Editing a nanobody against a streptococcal RusA endonuclease

The starting design is a 113-residue nanobody (VHH) modelled against a RusA family crossover junction endodeoxyribonuclease from Streptococcus, or possibly one domain of it. None of these binders has been made or assayed, so all structures and binding effects are predictions.

Target sequence: MKLTLNIEPKPQSRPRLAVVRGRASAYEKNDMRLWRRQCALLVRNQWKGKKHDAALKVKATFYIKPTKQLLNTKYKRPMLEAETIPVATLPDTDNYIKSLFDSISDAGCVWTDDGRVSEIWAKKVYSLNPRIEVEIEELHE

Starting nanobody: DVQLVESGGGLVQPGGSLRLSCAASESISGISLMAWYRQGPGEQRELVAVIQNNGVAAYADSVKGRFTISRDNAKNMVYLLMSNLRPEDTAVYYCNRGGGGPWGQGTQVTVSS

Computed backbone of the complex, before any changes:
């Protein structure tokens, strides 16, 4: 089953302590929490399949907002529109996978836990339409 | 970054209705997700509703069936129509573009007899 989550991808953050009257730490934690709840709500609203308890394959594409430099590079615009420009910079792809999987688990309707995922394929590309596309399939033994 | 200004809050009796508005300083047509949040007294900010750029909406369970989120990309506006309001809906309501600051001042909604 394929999900299209129209939300800007957000990587799992590491804690960074920059204390401004106690708010910076709470702000960072709140942003990640709020993003996961948004993503989980999108998953919950869109998922119409069964709750999987078998081994799974997951294919995820993270569509990342372009840099200002890329937006201003006219000859690359057709490739940007075709969504064929890979993201080869930080944040790491595994941090995007982590935040996505936590959101899918929090939705509570897709799998019993993410331990069921035996195969993962993922990429990140630049797009003028930031989103996450996820395909989830049972593996046949 | 886009600036968002909330309005339309007020004092209302239980069972009443309000329509909140969120005015954007820039075009929102390219923004994948717009959201309403709320924060009650002594509580953490919580998600109320989201709406995608294709018009598909989703709601927190606490407001499902009572609240309607909409967006008008031509006017750079996001709305929250609140019906059958309850005292527990009392909060400051915020519009945002999917997690993270900056946040505006919000608009106060008070549901009281």
């Amino acid at each position: 089953m394929k999900l299209t989550l129209n939300i800007e991808p957000k990587p799992q953050s590491r804690p960074r302590l920059a204390v401004v009257r106690g708010r910076a730490s709470a702000y960072e934690k709140n942003d990640m929490r709020l993003w996961r709840r948004q993503c989980a709500l999108l998953v919950r609203n869109q998922w119409k399949g069964k709750k999987h308890d078998a081994a799974l394959k997951v294919k995820a594409t993270f569509y990342i907002k372009p840099t200002k430099q890329l937006l201003n590079t006219k000859y690359k615009r057709p490739m940007l529109e075709a969504e064929t420009i890979p993201v080869a910079t930080l944040p790491d792809t595994d941090n995007y996978i982590k935040s996505l999987f936590d959101s899918i688990s929090d939705a509570g309707c897709v799998w019993t836990d993410d331990g069921r995922v035996s195969e993962i394929w993922a990429k990140k590309v630049y797009s003028l339409n930031p989103r996450i596309e996820v395909e989830i399939e049972e593996l046949h033994e | 970054d886009v600036q968002l200004v909330e309005s339309g809050g007020g004092l209302v009796q239980p069972g009443g209705s309000l329509r909140l508005s969120c005015a954007a300083s820039e075009s929102i047509s390219g923004i994948s997700l717009m959201a309403w949040y709320r924060q009650g007294p002594g509580e953490q900010r919580e998600l109320v509703a989201v709406i995608q750029n294709n018009g598909v909406a989703a709601y927190a369970d606490s407001v499902k069936g009572r609240f309607t989120i909409s967006r008008d990309n031509a006017k750079n506006m996001v709305y929250l129509l609140m019906s059958n309001l309850r005292p527990e809906d009392t909060a400051v309501y915020y519009c945002n573009r999917g997690g993270g600051g900056p946040w505006g001042q919000g608009t106060q909604v008070t549901v009281s007899s």

Numbering is sequential along each chain and follows no antibody scheme. The nanobody lays its framework and CDR2 against a target helix. Binder Tyr37 and Trp103 rest on target Leu34, and Tyr37 also packs against and hydrogen-bonds to Gln38. Binder Leu47, Val50 and Ala58 gather around target Leu41, while binder Leu33 touches target Ile7, Gln38 and Leu42.

The contacts with the target's loops are more polar. Binder Ser32 hydrogen-bonds to the backbone of target Pro130, binder Gln52 hydrogen-bonds to target Asn6, and binder Arg97 forms a salt bridge with target Glu8. Each variant is compared with the baseline, the best design up to that point.

Variant G100H has higher predicted affinity than the baseline. Gly100, in CDR3, only grazes target Asp31, whereas histidine packs against target Glu8 and Lys10. A polar ring plausibly suits this charged loop, adding surface where glycine offers almost none. The framework contacts shift too: binder Gln44 and Glu46 engage target Arg33, the latter through a salt bridge, and binder Arg45 meets target Leu34. Binder Leu33 and Leu47 lose their packing on target Gln38 and Leu41, respectively, so the effect may not be purely local. G100H joins the baseline.

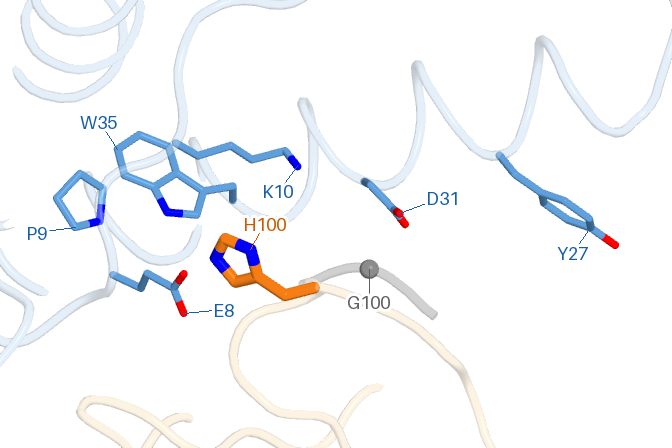
G100H near target Glu8, Lys10, Asp31 and Trp35, with the old side chain gray, the new one orange and target residues blue. Each close-up shows one of several predicted models, with close polar atoms joined by dashes; some don't hold up in repeat predictions, and the text doesn't count them.

With Q52K, predicted binding goes down sharply. Gln52, in CDR2, hydrogen-bonds to target Asn6 and packs against Asn6 and Leu42. The lysine variant cannot be placed on the target with confidence, so its contacts are unknown. Losing a neutral amide that can both donate and accept hydrogen bonds may be the problem. Gln52 stays.

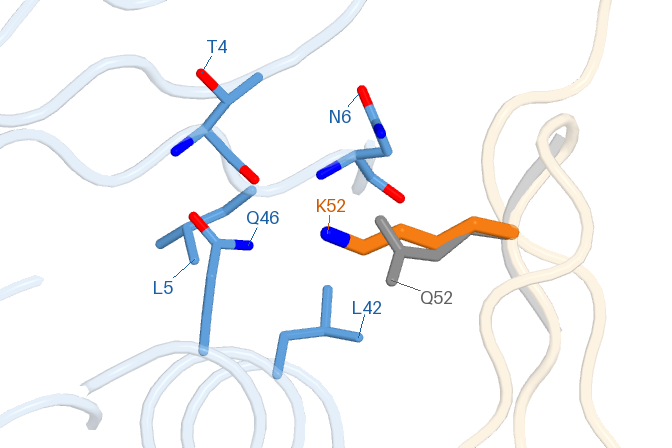
Q52K laid onto the earlier design's pose, near target Asn6, Leu42 and Gln46.

Carrying V50F, the binder is predicted to improve on the baseline. Val50, in CDR2, sits against target Gln38 and Leu41, and phenylalanine keeps those contacts while reaching Leu42. The larger ring likely covers this hydrophobic stretch of helix more fully, even though binder Leu33 gives up target Leu42 and binder Ala58 gives up target Leu41. V50F is carried forward.

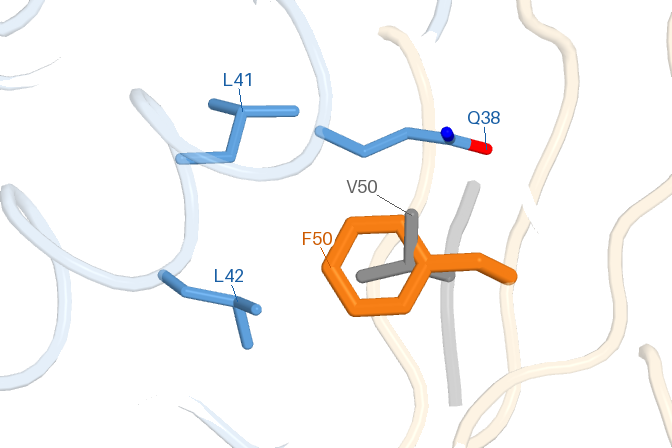
V50F beside target Gln38, Leu41 and Leu42.

S32D is a probable impairment, and a large one. Ser32, in CDR1, packs on target Ile7 and hydrogen-bonds to the Pro130 backbone, but aspartate does neither and just brushes Asn6. A carboxylate cannot donate a hydrogen bond to a backbone carbonyl, and nearby target Glu8 may repel it. Binder Gln52 also loses target Asn6, and binder Phe50 loses target Gln38. A new salt bridge from binder Glu46 to target Arg37 apparently does not compensate, and the edit is dropped.

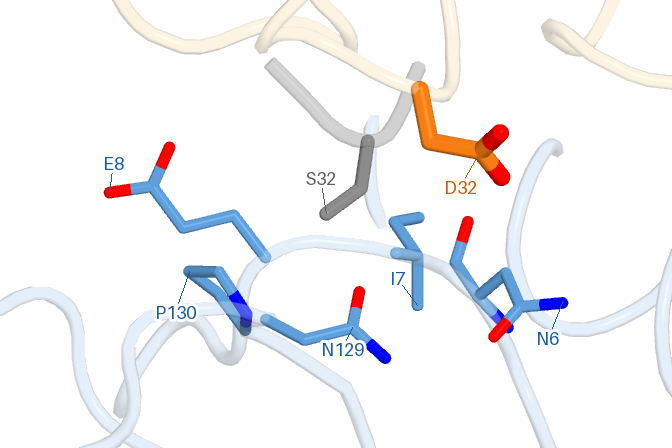
S32D near target Asn6, Ile7, Glu8 and Pro130.

Should G99Q be made, recognition of the target is expected to deteriorate badly. Gly99, in CDR3, lies in faint contact with target Lys10, Asp31 and Gln38, and the glutamine variant yields no reliable bound arrangement. There may be no room for a side chain, or the loop may need a backbone shape that only glycine adopts easily. Gly99 stays.

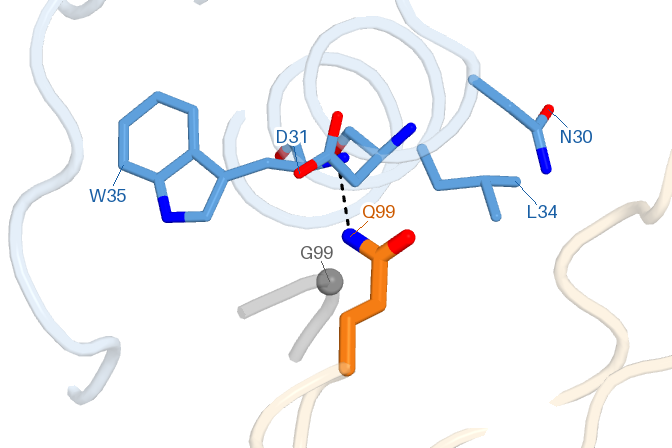
G99Q near target Asn30, Asp31, Leu34 and Trp35.

Applied to the baseline, S32N is predicted to be roughly neutral for binding. Asparagine keeps the hydrogen bond to the target's Pro130 backbone, adds one to Asn129, and packs on Asn6 instead of Ile7. Unlike aspartate, it is uncharged and can donate hydrogen bonds, which may be why it can stand in for serine. With no clear gain, Ser32 stays.

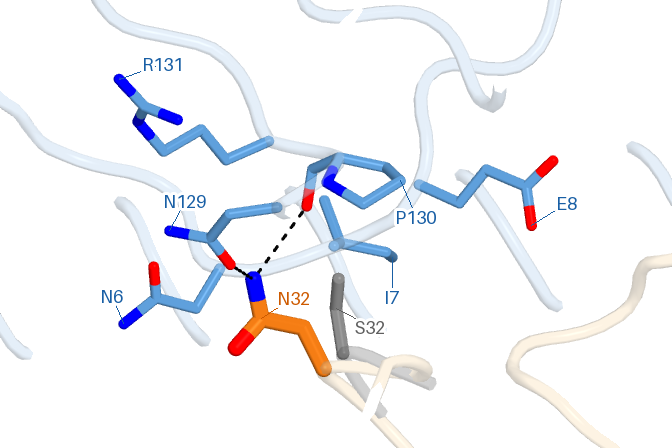
S32N near target Asn6, Ile7, Asn129 and Pro130.

Variant Q52F has much lower predicted affinity than the baseline. Phenylalanine packs on target Asn6 and Leu42 as glutamine does, but it cannot hydrogen-bond to Asn6, and binder Ser32 loses its packing on target Ile7. Together with Q52K, this suggests that the position depends on glutamine's amide and shape, and that filling the space is not enough. The edit is dropped.

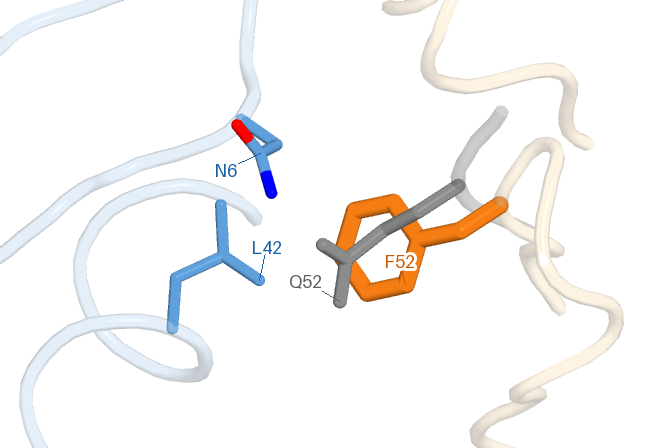
Q52F beside target Asn6 and Leu42.

With R97Y, predicted binding goes down. Arg97, at the start of CDR3, forms a salt bridge with target Glu8 while lying close to the like charge of target Lys65. Tyrosine hardly reaches Glu8 and picks up no other partner. The stiff ring may sit poorly between these charged residues, though the contacts alone do not establish the cause. Arg97 stays.

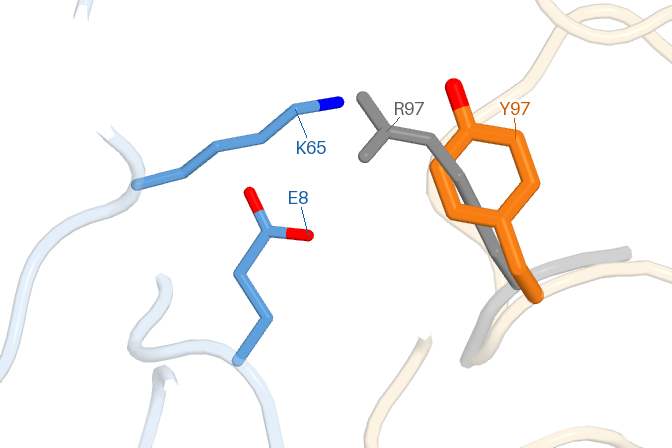
R97Y near target Glu8 and Lys65.

Carrying R97E, the binder is predicted to bind about as well as the baseline. Glutamate gives up the salt bridge and puts a negative charge near target Glu8, but it also removes the positive charge near target Lys65. Arginine's attraction and repulsion may largely cancel, although the contacts do not explain why glutamate fares better than tyrosine. The lost salt bridge alone therefore seems unable to account for R97Y. The baseline is unchanged.

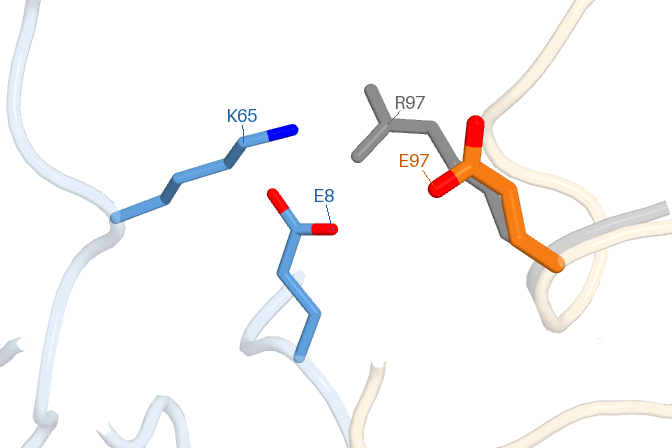
R97E near target Glu8 and Lys65.

F50R is a probable impairment, and a severe one. Phe50 covers target Gln38, Leu41 and Leu42, while the arginine variant settles into no trustworthy position. Burying a charge against leucines is costly, so the gain from valine to phenylalanine probably reflects hydrophobic surface more than size alone. Phe50 stays.

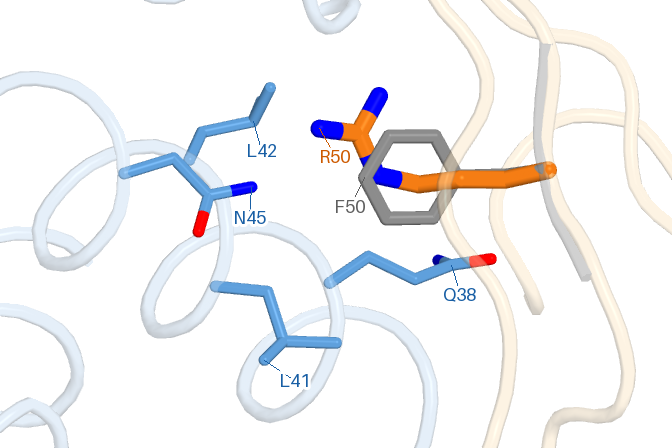
F50R laid onto the earlier design's pose, near target Gln38, Leu41, Leu42 and Asn45.

Should S32K be made, recognition is predicted to deteriorate. Lysine packs on target Asn6 and hydrogen-bonds to Asn6 and Asn129, but it loses serine's contacts with Ile7 and the Pro130 backbone. Binder His100 also loses a hydrogen bond to the backbone of target Glu8. The long side chain seems to overshoot the Pro130 site that serine and asparagine both use. The edit is dropped.

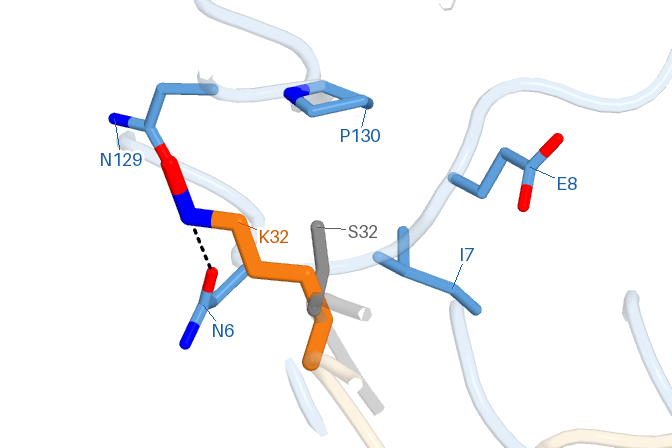
S32K near target Asn6, Ile7, Asn129 and Pro130.

Applied to the baseline, E26Q is predicted to be about neutral. Neither glutamate nor glutamine at this CDR1 position holds a lasting contact with the target, so removing the charge presumably changes little at the interface. Glu26 stays.

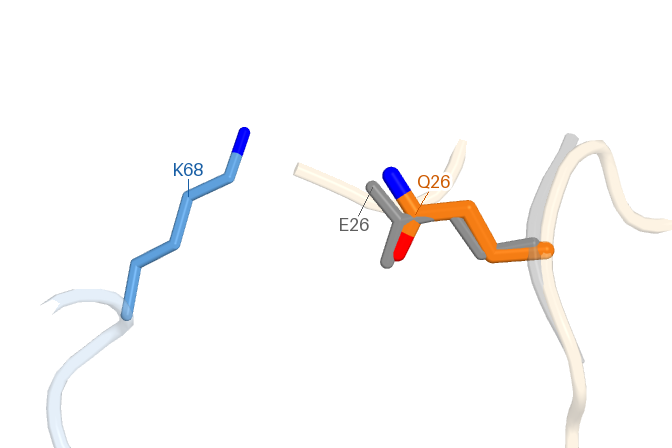
E26Q shown with target Lys68.

Variant A58L has higher predicted affinity than the baseline. Ala58, in CDR2, now only skims target Asn45, whereas leucine packs on Leu41, Leu42 and Asn45. The longer nonpolar side chain likely closes a gap and extends the hydrophobic cover that binder Phe50 gives the same helix. A58L is carried forward.

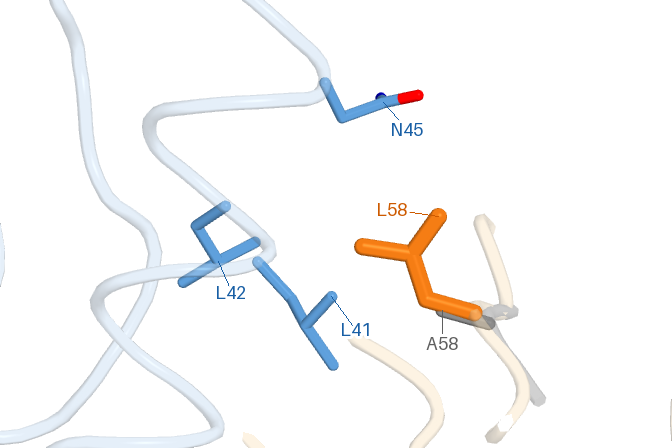
A58L beside target Leu41, Leu42 and Asn45.

With S32L, predicted binding goes down. Leucine packs on target Asn6 and Ile7 but cannot hydrogen-bond to the Pro130 backbone. Binder Gln52 shifts its hydrogen bond to the backbone of target Asn6 and stops packing on Asn6 and Leu42, while binder Asp61 gains a salt bridge with target Arg44. Every edit at position 32 that loses the Pro130 bond fares worse, which suggests that this bond matters more than added packing. Ser32 stays.

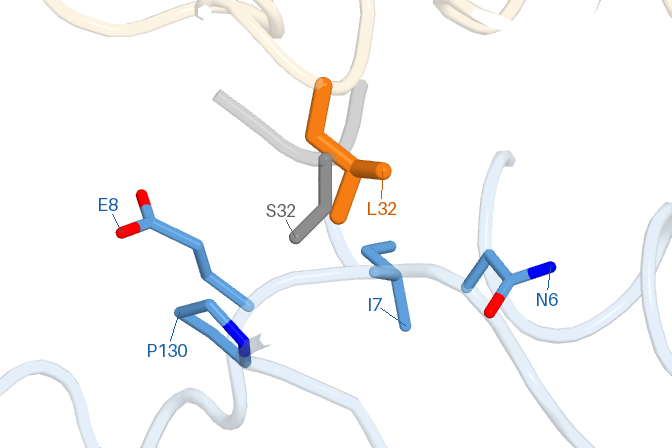
S32L near target Asn6, Ile7, Glu8 and Pro130.

Carrying I31A, the binder is essentially unchanged in predicted binding. Although this CDR1 residue is next to Ser32, neither isoleucine nor alanine keeps in contact with the target, so trimming it presumably costs the interface little. Ile31 stays.

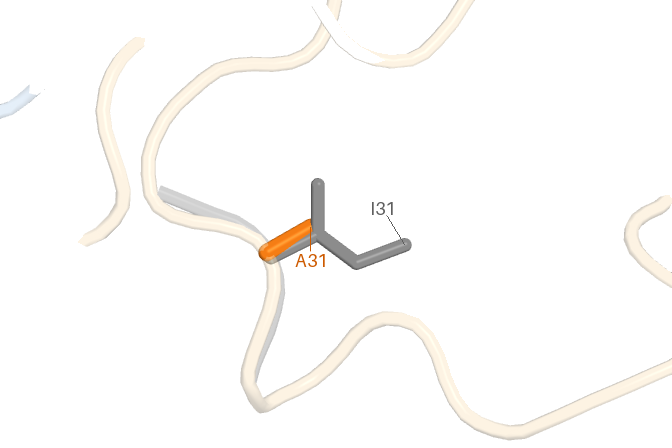
I31A, with no target residue close enough to be drawn.

The best design overall carries G100H, V50F and A58L. Its predicted binding is far better than the starting design's, and its interface is modelled with confidence.

Final nanobody: DVQLVESGGGLVQPGGSLRLSCAASESISGISLMAWYRQGPGEQRELVAFIQNNGVALYADSVKGRFTISRDNAKNMVYLLMSNLRPEDTAVYYCNRGGHGPWGQGTQVTVSS

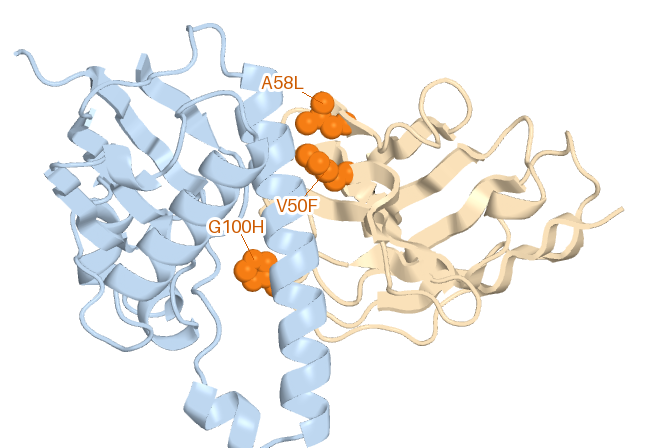
The whole final complex, with the target pale blue, the binder pale orange and side chains that differ from the start as orange spheres.

For this target, the predictions favor sizeable hydrophobic side chains over its Leu41 and Leu42, supplied by binder Phe50 and Leu58. Further along the helix, binder Tyr37, Leu47 and Trp103 cover the surface around target Leu34 and Gln38, and binder Glu46 pairs with target Arg33, though no variant probes these positions. In CDR3, the predictions favor glycine at 99 and histidine at 100, where the ring packs on target Glu8, Lys10 and Trp35 and hydrogen-bonds to the Glu8 backbone.

At the target's loops, the predictions favor neutral polar side chains: glutamine at binder position 52 for Asn6, and serine or asparagine at 32 for the Pro130 backbone. Position 97 accepts arginine or glutamate, and the edits at 26 and 31 make little difference. The predictions argue against arginine at 50, lysine or phenylalanine at 52, charged or bulky side chains at 32, tyrosine at 97 and glutamine at 99.